Biochemist: The antibody Fv covers a surface made mostly of loops, where acidic residues mix with small hydrophobic ones, on a PBP domain-containing protein from Gammaproteobacteria.

The target sequence is: MVIAGPAMASDDESTVVLVAHVDVETQRLTRDTTRALFAMRQRSWPDGMAVRVFVLDNNHPVHARFAKERLGVYPHQLQLAWDRMVFSGTGQAPMRAFTQPDMLERLATTPGALGYLEREYLDDRVQVIAIE

The starting binder is: VH: QVQLVQSGAEVKKPGASVKVSCKASGYTFTDYRMHWVRQAPGQGLEWMGRILPMYGKTKYAPRLQDRVTMTRDTSTSTVYMELSSLRSEDTAVYYCARLHFQVSGSTDYWGQGTTVTVSS VL: DVVMTQSPLSLPVTLGQPASISCKSSQSLDLSDGLTVLNWFQQRPGQSPRRLIYEVSNRSSGVPDRFSGSGSGTDFTLKISRVEAEDVGVYYCMQDLNNLPTFGQGTRLEIK

Predicted structure:
């Protein structure tokens, strides 16, 4: 099959968006709440549901883009926050995913899951969460 | 091939309950939300609620919340919608549908509809 | 509840001519990050509904390009550039704010 349509801006397909498992009721988060969830300072969705946070490796370019563009931090700042919690015994680091397809599968199959993907990797087993 | 096959037509008296089934095939049943939408004769569409089959988590339209119950049986890939305390205005065609409102990757799928008639 | 108001409710159209259906919501449907929770459905006579448009302007798979959606905030439009006989039916807008979908009343499209 030949794809004959005009290109939508390819930037839309490469945009990194916040993604959750379909059981999550929350449709939108503030930037501050999103930052707290990924820093593992907040362990529940705003409605009280437990959150399971997944991240790509620190060196993964999508992780770096997400951290900078959406959270306003560098990857090493997140890593330091996680290391402090683990070292002090007060929390845990998020789960890791290896690739974007792996991230999709983890988000699709884990209740309360939170992560991120470029739009081109989404399918209808997950949902986008808006960041204000 | 995704298919949603619903149970047959029902005739009920006011005050009774009805339970409509929707058997899914052709996909991983537990991965997708299932919605129920009804349509009274000559009227528009009304969303009733949805269920997440993996854990049976539900959300209902506020107007129906006190009367509707949605359940599922994962061993038969079937969802159920039960509406109690039936009234004449509940006469409608009831649809199950696999829908997603944000992502372009798939088409929507609808059951064939189940006619429920409430008459004295 | 978010109220969706369609106009016109009845739309007779000559074959080959354009058609336009308006949908207004009681609240803004824009979330952020370009997400707008507005969809369009078609129901042909005697058939189950089907999704035509999601997120304002994106055509579902298999929907002809003569269908287009536009709008933002509270005001949305579905256009058919050249109406064909198979387009007869009822068209519904639908919003999904707070995961509580509501439909408009429907617009019945008929051939004159």
């Amino acid at each position: 099959m030949v794809i004959a349509g005009p290109a939508m801006a390819s930037d839309d397909e490469s945009t990194v968006v916040l993604v959750a498992h379909v059981d999550v009721e929350t449709q939108r988060l503030t930037r501050d709440t999103t930052r707290a969830l990924f820093a593992m300072r907040q362990r529940s969705w705003p409605d009280g549901m437990a959150v399971r946070v997944f991240v790509l490796d620190n060196n993964h370019p999508v992780h770096a883009r997400f951290a900078k563009e959406r959270l306003g931090v560098y990857p090493h700042q997140l890593q330091l926050a996680w290391d402090r919690m683990v070292f002090s015994g007060t929390g845990q680091a998020p789960m890791r995913a290896f690739t974007q397809p792996d991230m999709l599968e983890r988000l699709a199959t884990t209740p309360g899951a939170l992560g991120y993907l470029e739009r081109e990797y989404l399918d209808d087993r997950v949902q986008v969460i808006a960041i204000e | 091939q995704v298919q949603l096959v619903q149970s047959g037509a029902e005739v009920k008296k006011p005050g009774a309950s009805v339970k409509v089934s929707c058997k899914a095939s052709g996909y991983t049943f537990t991965d997708y939300r299932m919605h129920w939408v009804r349509q009274a004769p000559g009227q528009g569409l009304e969303w009733m609620g949805r269920i997440l089959p993996m854990y049976g988590k539900t959300k209902y339209a506020p107007r129906l919340q006190d009367r509707v119950t949605m359940t599922r049986d994962t061993s038969t890939s079937t969802v159920y919608m039960e509406l109690s305390s039936l009234r004449s205005e509940d006469t409608a065609v009831y649809y199950c549908a696999r829908l997603h409102f944000q992502v372009s990757g798939s088409t929507d799928y609808w059951g064939q509809g189940t006619t429920v008639t409430v008459s004295s | 509840d978010v109220v969706m108001t369609q106009s016109p409710l009845s739309l007779p159209v000559t074959l080959g001519q354009p058609a336009s259906i308006s949908c207004k919501s009681s609240q803004s449907l824009d979330l952020s990050d370009g997400l707008t929770v507005l969809n369009w459905f078609q129901q042909r006579p005697g058939q189950s509904p089907r999704r035509l448009i999601y997120e304002v302007s994106n055509r579902s798979s298999g929907v002809p390009d003569r269908f287009s959606g536009s709008g933002s905030g509270t005001d949305f439009t579905l256009k058919i550039s050249r109406v064909e006989a198979e387009d007869v039916g009822v068209y519904y807008c639908m919003q999904d704010l707070n995961n509580l979908p509501t439909f408009g009343q429907g617009t019945r499209l008929e051939i004159k």

How do they meet?

Structural biologist: Every structure and binding effect here comes from a computational prediction, not a measurement. Numbering runs sequentially along each chain, and I call binder residues heavy or light. The heavy chain mainly covers target V22 to E25 and D123 to V128, while the light chain reaches target Q27 and the tail around I131.

Biochemist: Is the heavy L52→V version a better binder than our starting baseline?

Structural biologist: Yes, it is predicted to be better, and it becomes the baseline. In CDR-H2, leucine rests against target D23, whereas valine meets V22 as well. Heavy D31 gains a salt bridge to target R125, although heavy K57 and R98 lose theirs. The shorter side chain may let the loop settle more snugly.

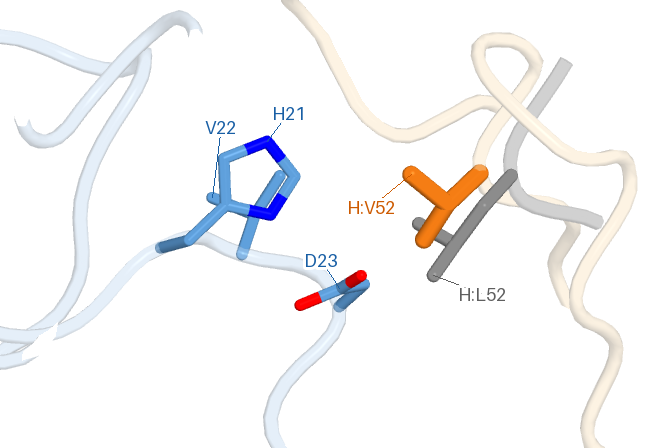
Heavy L52→V beside target H21, V22 and D23, with the old side chain gray, the new one orange and the target residues blue. In every panel, a dashed line is a polar contact in that particular model; the discussion ignores those that don't recur across predictions.

Biochemist: How does light L31→E look for binding?

Structural biologist: Poor; predicted binding deteriorates sharply, so leucine stays. This CDR-L1 residue lies against target Q27 and A130. With glutamate, no reliable arrangement of the complex emerges, so I can only infer that a charge is costly where a hydrophobic side chain sits.

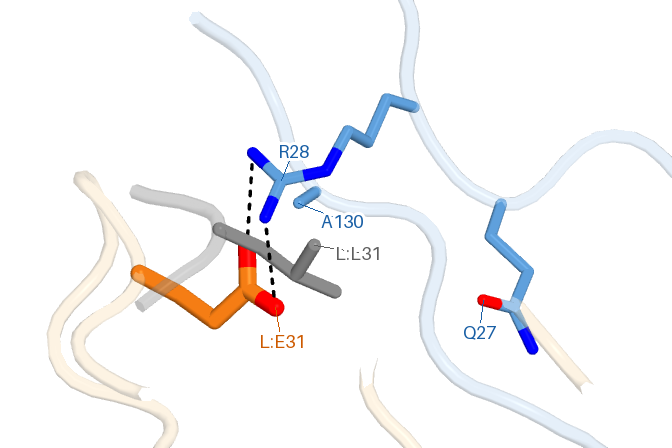
Light L31→E with target Q27, R28 and A130.

Biochemist: Would you estimate that heavy R33→L improves, impairs or maintains binding?

Structural biologist: It likely impairs it, by prediction, and is dropped. The CDR-H1 arginine hydrogen-bonds to target Q127 and the V22 backbone. Leucine still touches target V22, but its side chain cannot donate hydrogen bonds. Salt bridges return at heavy K57 and R98, apparently without making up the loss.

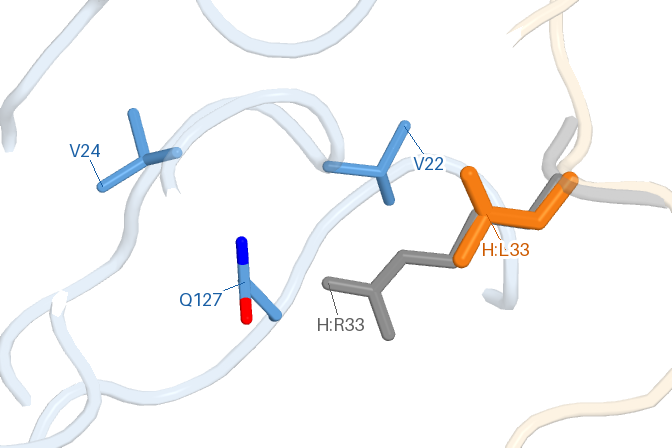
Heavy R33→L with target V22, V24 and Q127.

Biochemist: How is binding affected by heavy S104→L?

Structural biologist: Negatively, in the prediction, so the baseline holds. Serine in CDR-H3 sits against target D123, while leucine contacts target E13 instead, and heavy M54 loses touch with target T109. The larger hydrophobic group may be a poor match for these acidic neighbours.

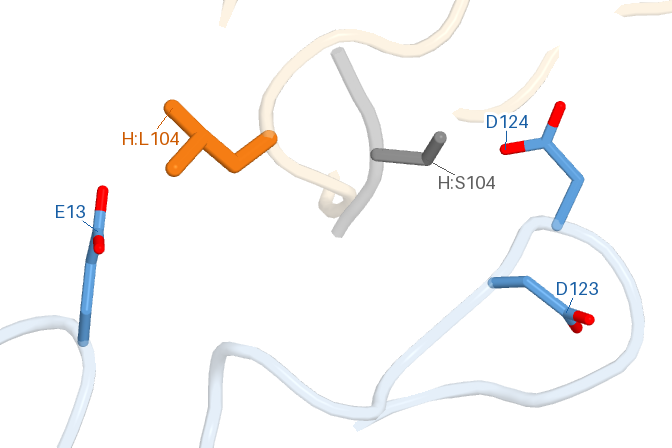
Heavy S104→L with target E13, D123 and D124.

Biochemist: Consider light N98→H. Does it raise, lower or preserve binding?

Structural biologist: It greatly lowers predicted binding, and asparagine is kept. This CDR-L3 residue hydrogen-bonds to target Q27 through its own backbone, and the histidine design cannot be placed with confidence. Histidine has the same backbone atoms, so that contact alone doesn't explain the drop.

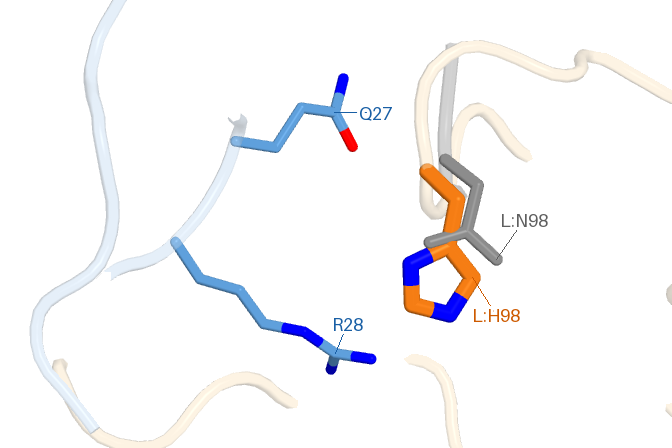
Light N98→H with target Q27 and R28.

Biochemist: Is the design with heavy Y32→H and light V37→A a better binder than the baseline?

Structural biologist: No, it is predicted to be far poorer, and neither mutation is kept. The CDR-H1 tyrosine lies against target D124 and R125, while the CDR-L1 valine only grazes target Q27. The altered complex has no dependable structure, and the blame cannot be assigned to either mutation.

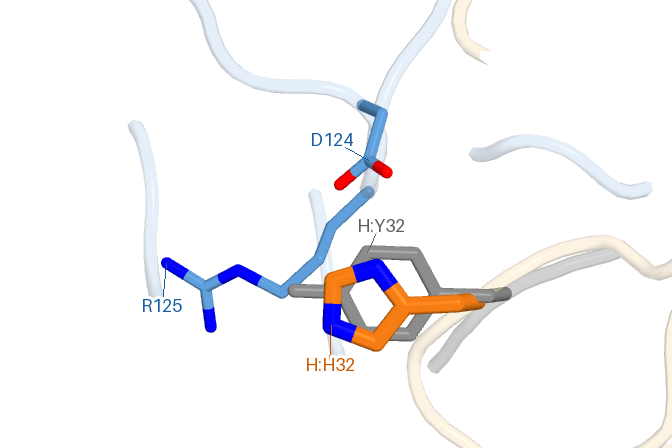
Heavy Y32→H with target D124 and R125.

Biochemist: How does light S32→G look?

Structural biologist: Promising: computed binding improves, making this the baseline. The CDR-L1 serine hydrogen-bonds to the backbone of target I131 and touches E132, whereas glycine merely brushes target A130. Light L31 also loses its contact with target A130. These losses don't explain the gain, though glycine's backbone freedom might relieve strain in the loop.

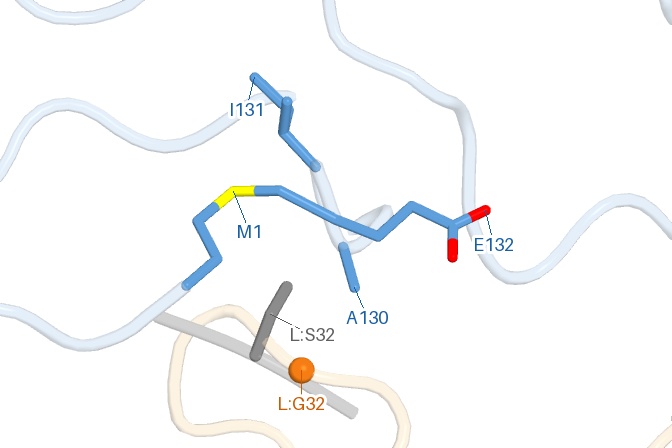
Light S32→G with target A130, I131 and E132.

Biochemist: What is your estimate for heavy Y32→E: improved, impaired or maintained binding?

Structural biologist: Severely impaired, the prediction suggests, so tyrosine remains. Its ring offers a broad surface to target D124 and R125. Glutamate gives no trustworthy pose to inspect, but it removes that ring and could be repelled by target D124. The earlier histidine design is also consistent with a need for tyrosine.

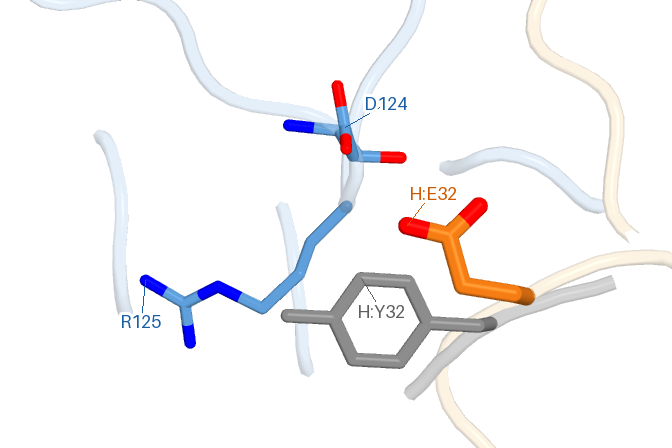
Heavy Y32→E with target D124 and R125.

Biochemist: How does heavy Q102→L affect binding?

Structural biologist: Negatively, as modelled, and it is set aside. The CDR-H3 glutamine hydrogen-bonds to the backbone of target V128, while leucine only skims target R119 and V128. Losing the amide's hold on the backbone seems to outweigh gains elsewhere, including a salt bridge from light E55 to target R119.

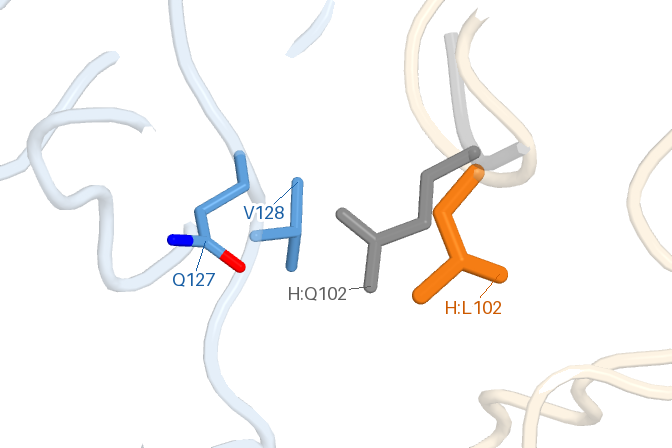
Heavy Q102→L with target Q127 and V128.

Biochemist: Take heavy R33→G together with light L31→I. Do they raise, lower or preserve binding?

Structural biologist: They lower predicted binding, so neither carries forward. Glycine gives up arginine's hold on target V22 and Q127, while isoleucine extends leucine's contact with target Q27 to R28 and A130. I suspect the lost hydrogen bonds, as with heavy R33→L, but this pair doesn't isolate them.

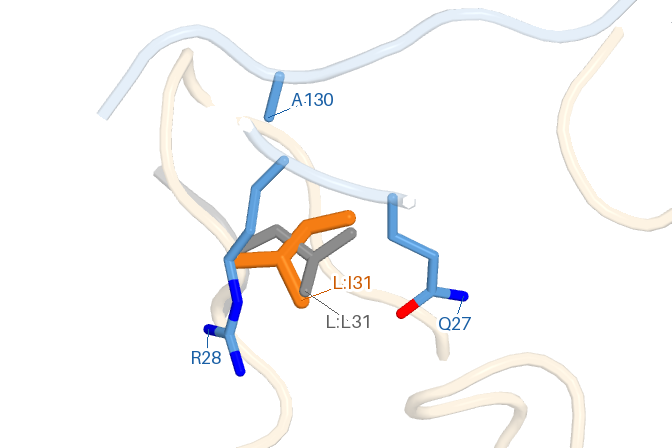
Light L31→I with target Q27, R28 and A130.

Biochemist: Does heavy S106→R make a better binder than the baseline?

Structural biologist: No, a poorer one is predicted, and serine stays. Its hydroxyl in CDR-H3 hydrogen-bonds to target D124, whereas arginine makes only glancing contact with target D123 and D124. A positive charge looks suited to those aspartates, but arginine is probably too long to engage them from here.

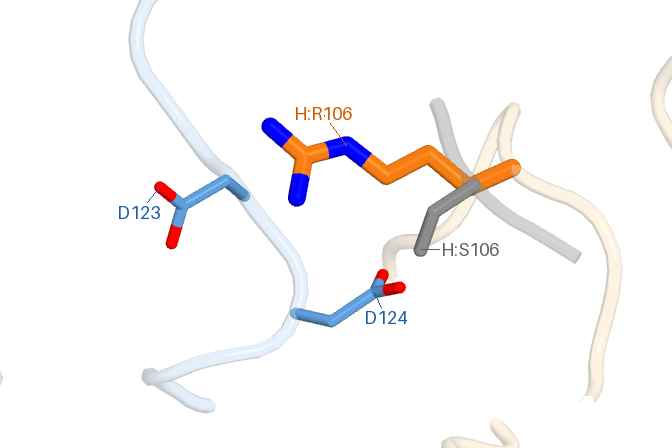
Heavy S106→R with target D123 and D124.

Biochemist: How do heavy Y55→T and heavy V103→N look together?

Structural biologist: Promising: modelled binding improves, and both join the baseline. In CDR-H2, threonine keeps tyrosine's contact with target P111. In CDR-H3, valine touches target L122 and D123, while asparagine touches L122 and V128. Heavy K57 regains its salt bridge to target E25, and heavy S104 gains a hydrogen bond to target D124. The loops may sit better, but neither mutation can take sole credit.

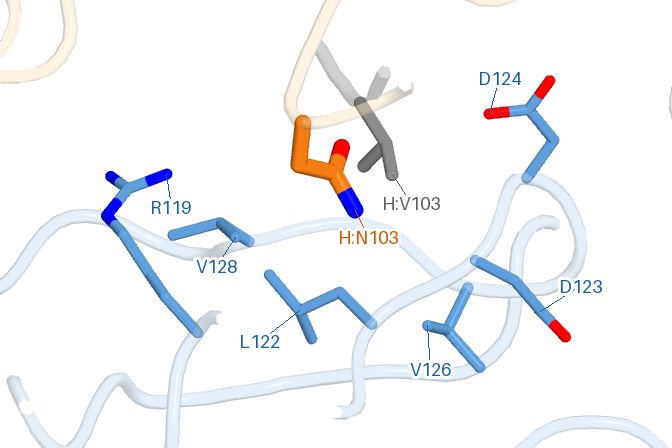
Heavy V103→N with target L122, D123, D124 and V128.

Biochemist: Would heavy M54→R with heavy S104→P improve, impair or maintain binding?

Structural biologist: They are expected to roughly maintain it, leaving the baseline as it is. Arginine in CDR-H2 covers target T109 and P111, as methionine does. Proline loses serine's hydrogen bond to target D124, while heavy N103 gains one to the backbone of target D123. These changes may offset each other.

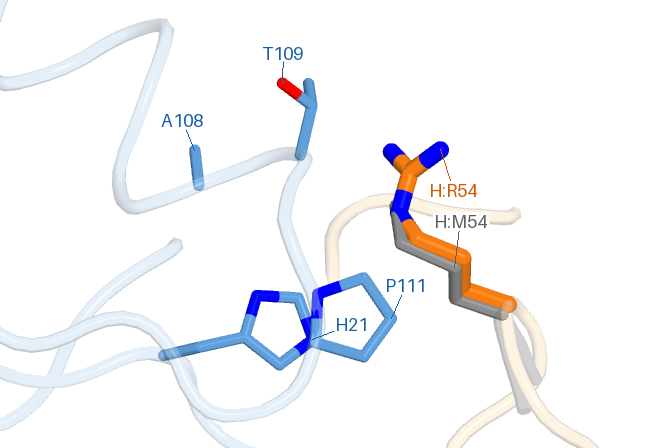
Heavy M54→R with target H21, A108, T109 and P111.

Biochemist: How is binding affected by heavy S106→T?

Structural biologist: It isn't, really, according to the prediction, so serine is retained. Both side chains hydrogen-bond to target D124. Set beside the arginine result, this suggests that a short hydroxyl-bearing residue suits the position, with room for an extra methyl group.

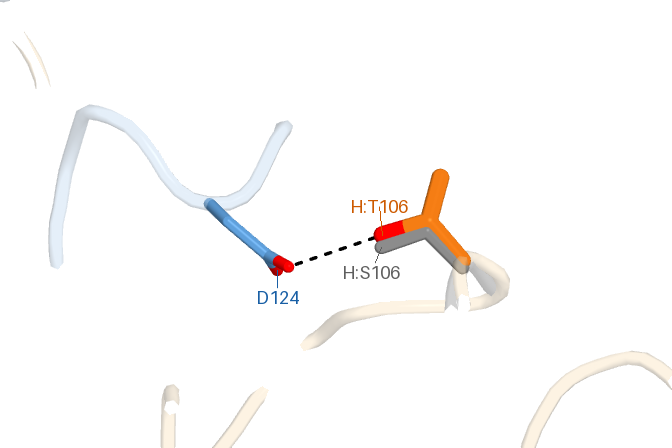
Heavy S106→T with target D124.

Biochemist: Consider heavy H100→R. Is binding raised, lowered or preserved?

Structural biologist: Computed binding is lowered, and histidine stays. In CDR-H3 it nestles against target D124 and Q127 and hydrogen-bonds to the V126 backbone. Arginine keeps all that and adds a bond to the backbone of target D124, so the contacts don't account for the decline. Confining a long, charged side chain may carry a cost.

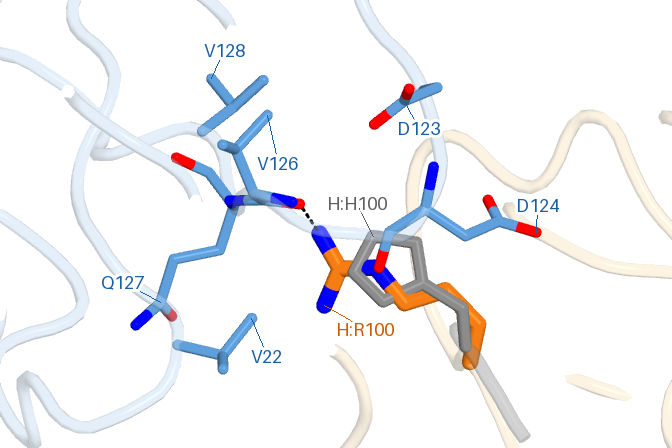
Heavy H100→R with target D124, V126 and Q127.

Biochemist: Is the light L31→W version a better binder than the baseline?

Structural biologist: No, they are predicted to be on par, and leucine remains. Tryptophan keeps leucine's contacts with target Q27 and R28 and adds A130. Given the glutamate result, hydrophobic character seems to matter more here than size.

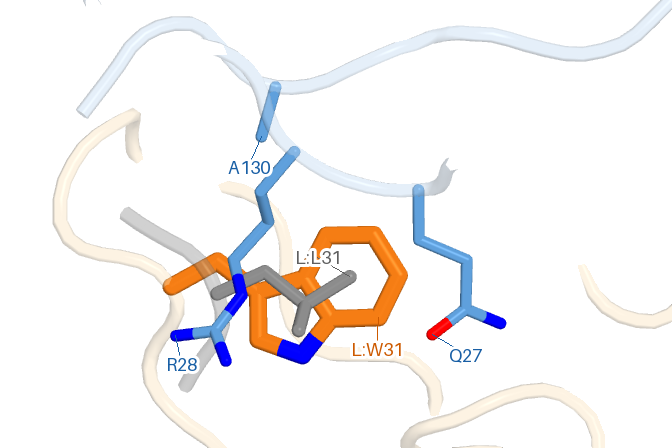
Light L31→W with target Q27, R28 and A130.

Biochemist: How does heavy R33→N look for binding?

Structural biologist: Unremarkable, with predicted binding about unchanged, so the baseline keeps arginine. Asparagine loses the hydrogen bond to target Q127 but preserves the one to the V22 backbone. The leucine and glycine designs lack that backbone bond and fare worse, suggesting that it matters more than the positive charge.

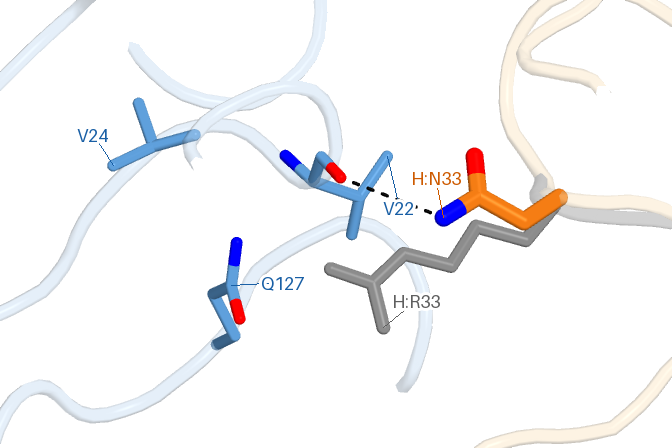
Heavy R33→N with target V22, V24 and Q127.

Biochemist: Which design is best overall?

Structural biologist: The one carrying heavy L52→V, heavy Y55→T, heavy V103→N and light S32→G. It is predicted to bind far better than the start, with a confidently modelled interface.

Its sequence is: VH: QVQLVQSGAEVKKPGASVKVSCKASGYTFTDYRMHWVRQAPGQGLEWMGRIVPMTGKTKYAPRLQDRVTMTRDTSTSTVYMELSSLRSEDTAVYYCARLHFQNSGSTDYWGQGTTVTVSS VL: DVVMTQSPLSLPVTLGQPASISCKSSQSLDLGDGLTVLNWFQQRPGQSPRRLIYEVSNRSSGVPDRFSGSGSGTDFTLKISRVEAEDVGVYYCMQDLNNLPTFGQGTRLEIK

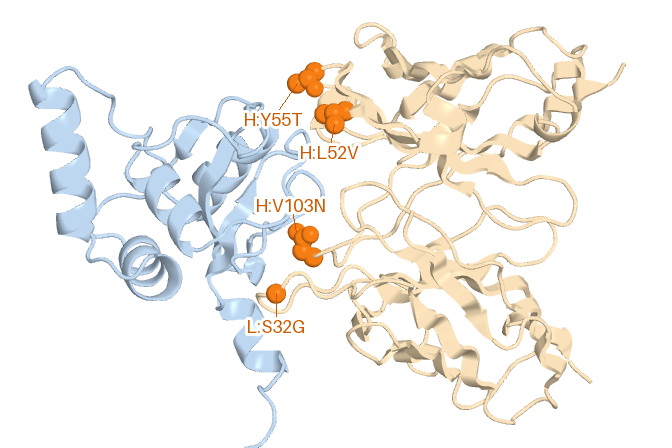
The whole final complex, with the target pale blue, the binder pale orange and the side chains that differ from the start as orange spheres.

Biochemist: What does this target want from a binder?

Structural biologist: The predictions favor hydrogen bonds to its exposed loop backbone: arginine or asparagine at heavy 33 for target V22, histidine at heavy 100 for target V126, and glutamine at heavy 102 for target V128. Around target D124, they favor tyrosine at heavy 32 and serine or threonine at heavy 106. Beside target Q27, they favor a hydrophobic residue at light 31 and asparagine over histidine at light 98. Heavy R50, K57 and K59 form salt bridges with target E25, though no mutation tests them.

Smaller residues are favored at heavy 52 and light 32, namely valine and glycine, and heavy T55 and N103 are favored as a pair. The predictions argue against glutamate at heavy 32 or light 31, leucine at heavy 33, 102 or 104, and arginine at heavy 100 or 106, however acidic the nearby surface looks.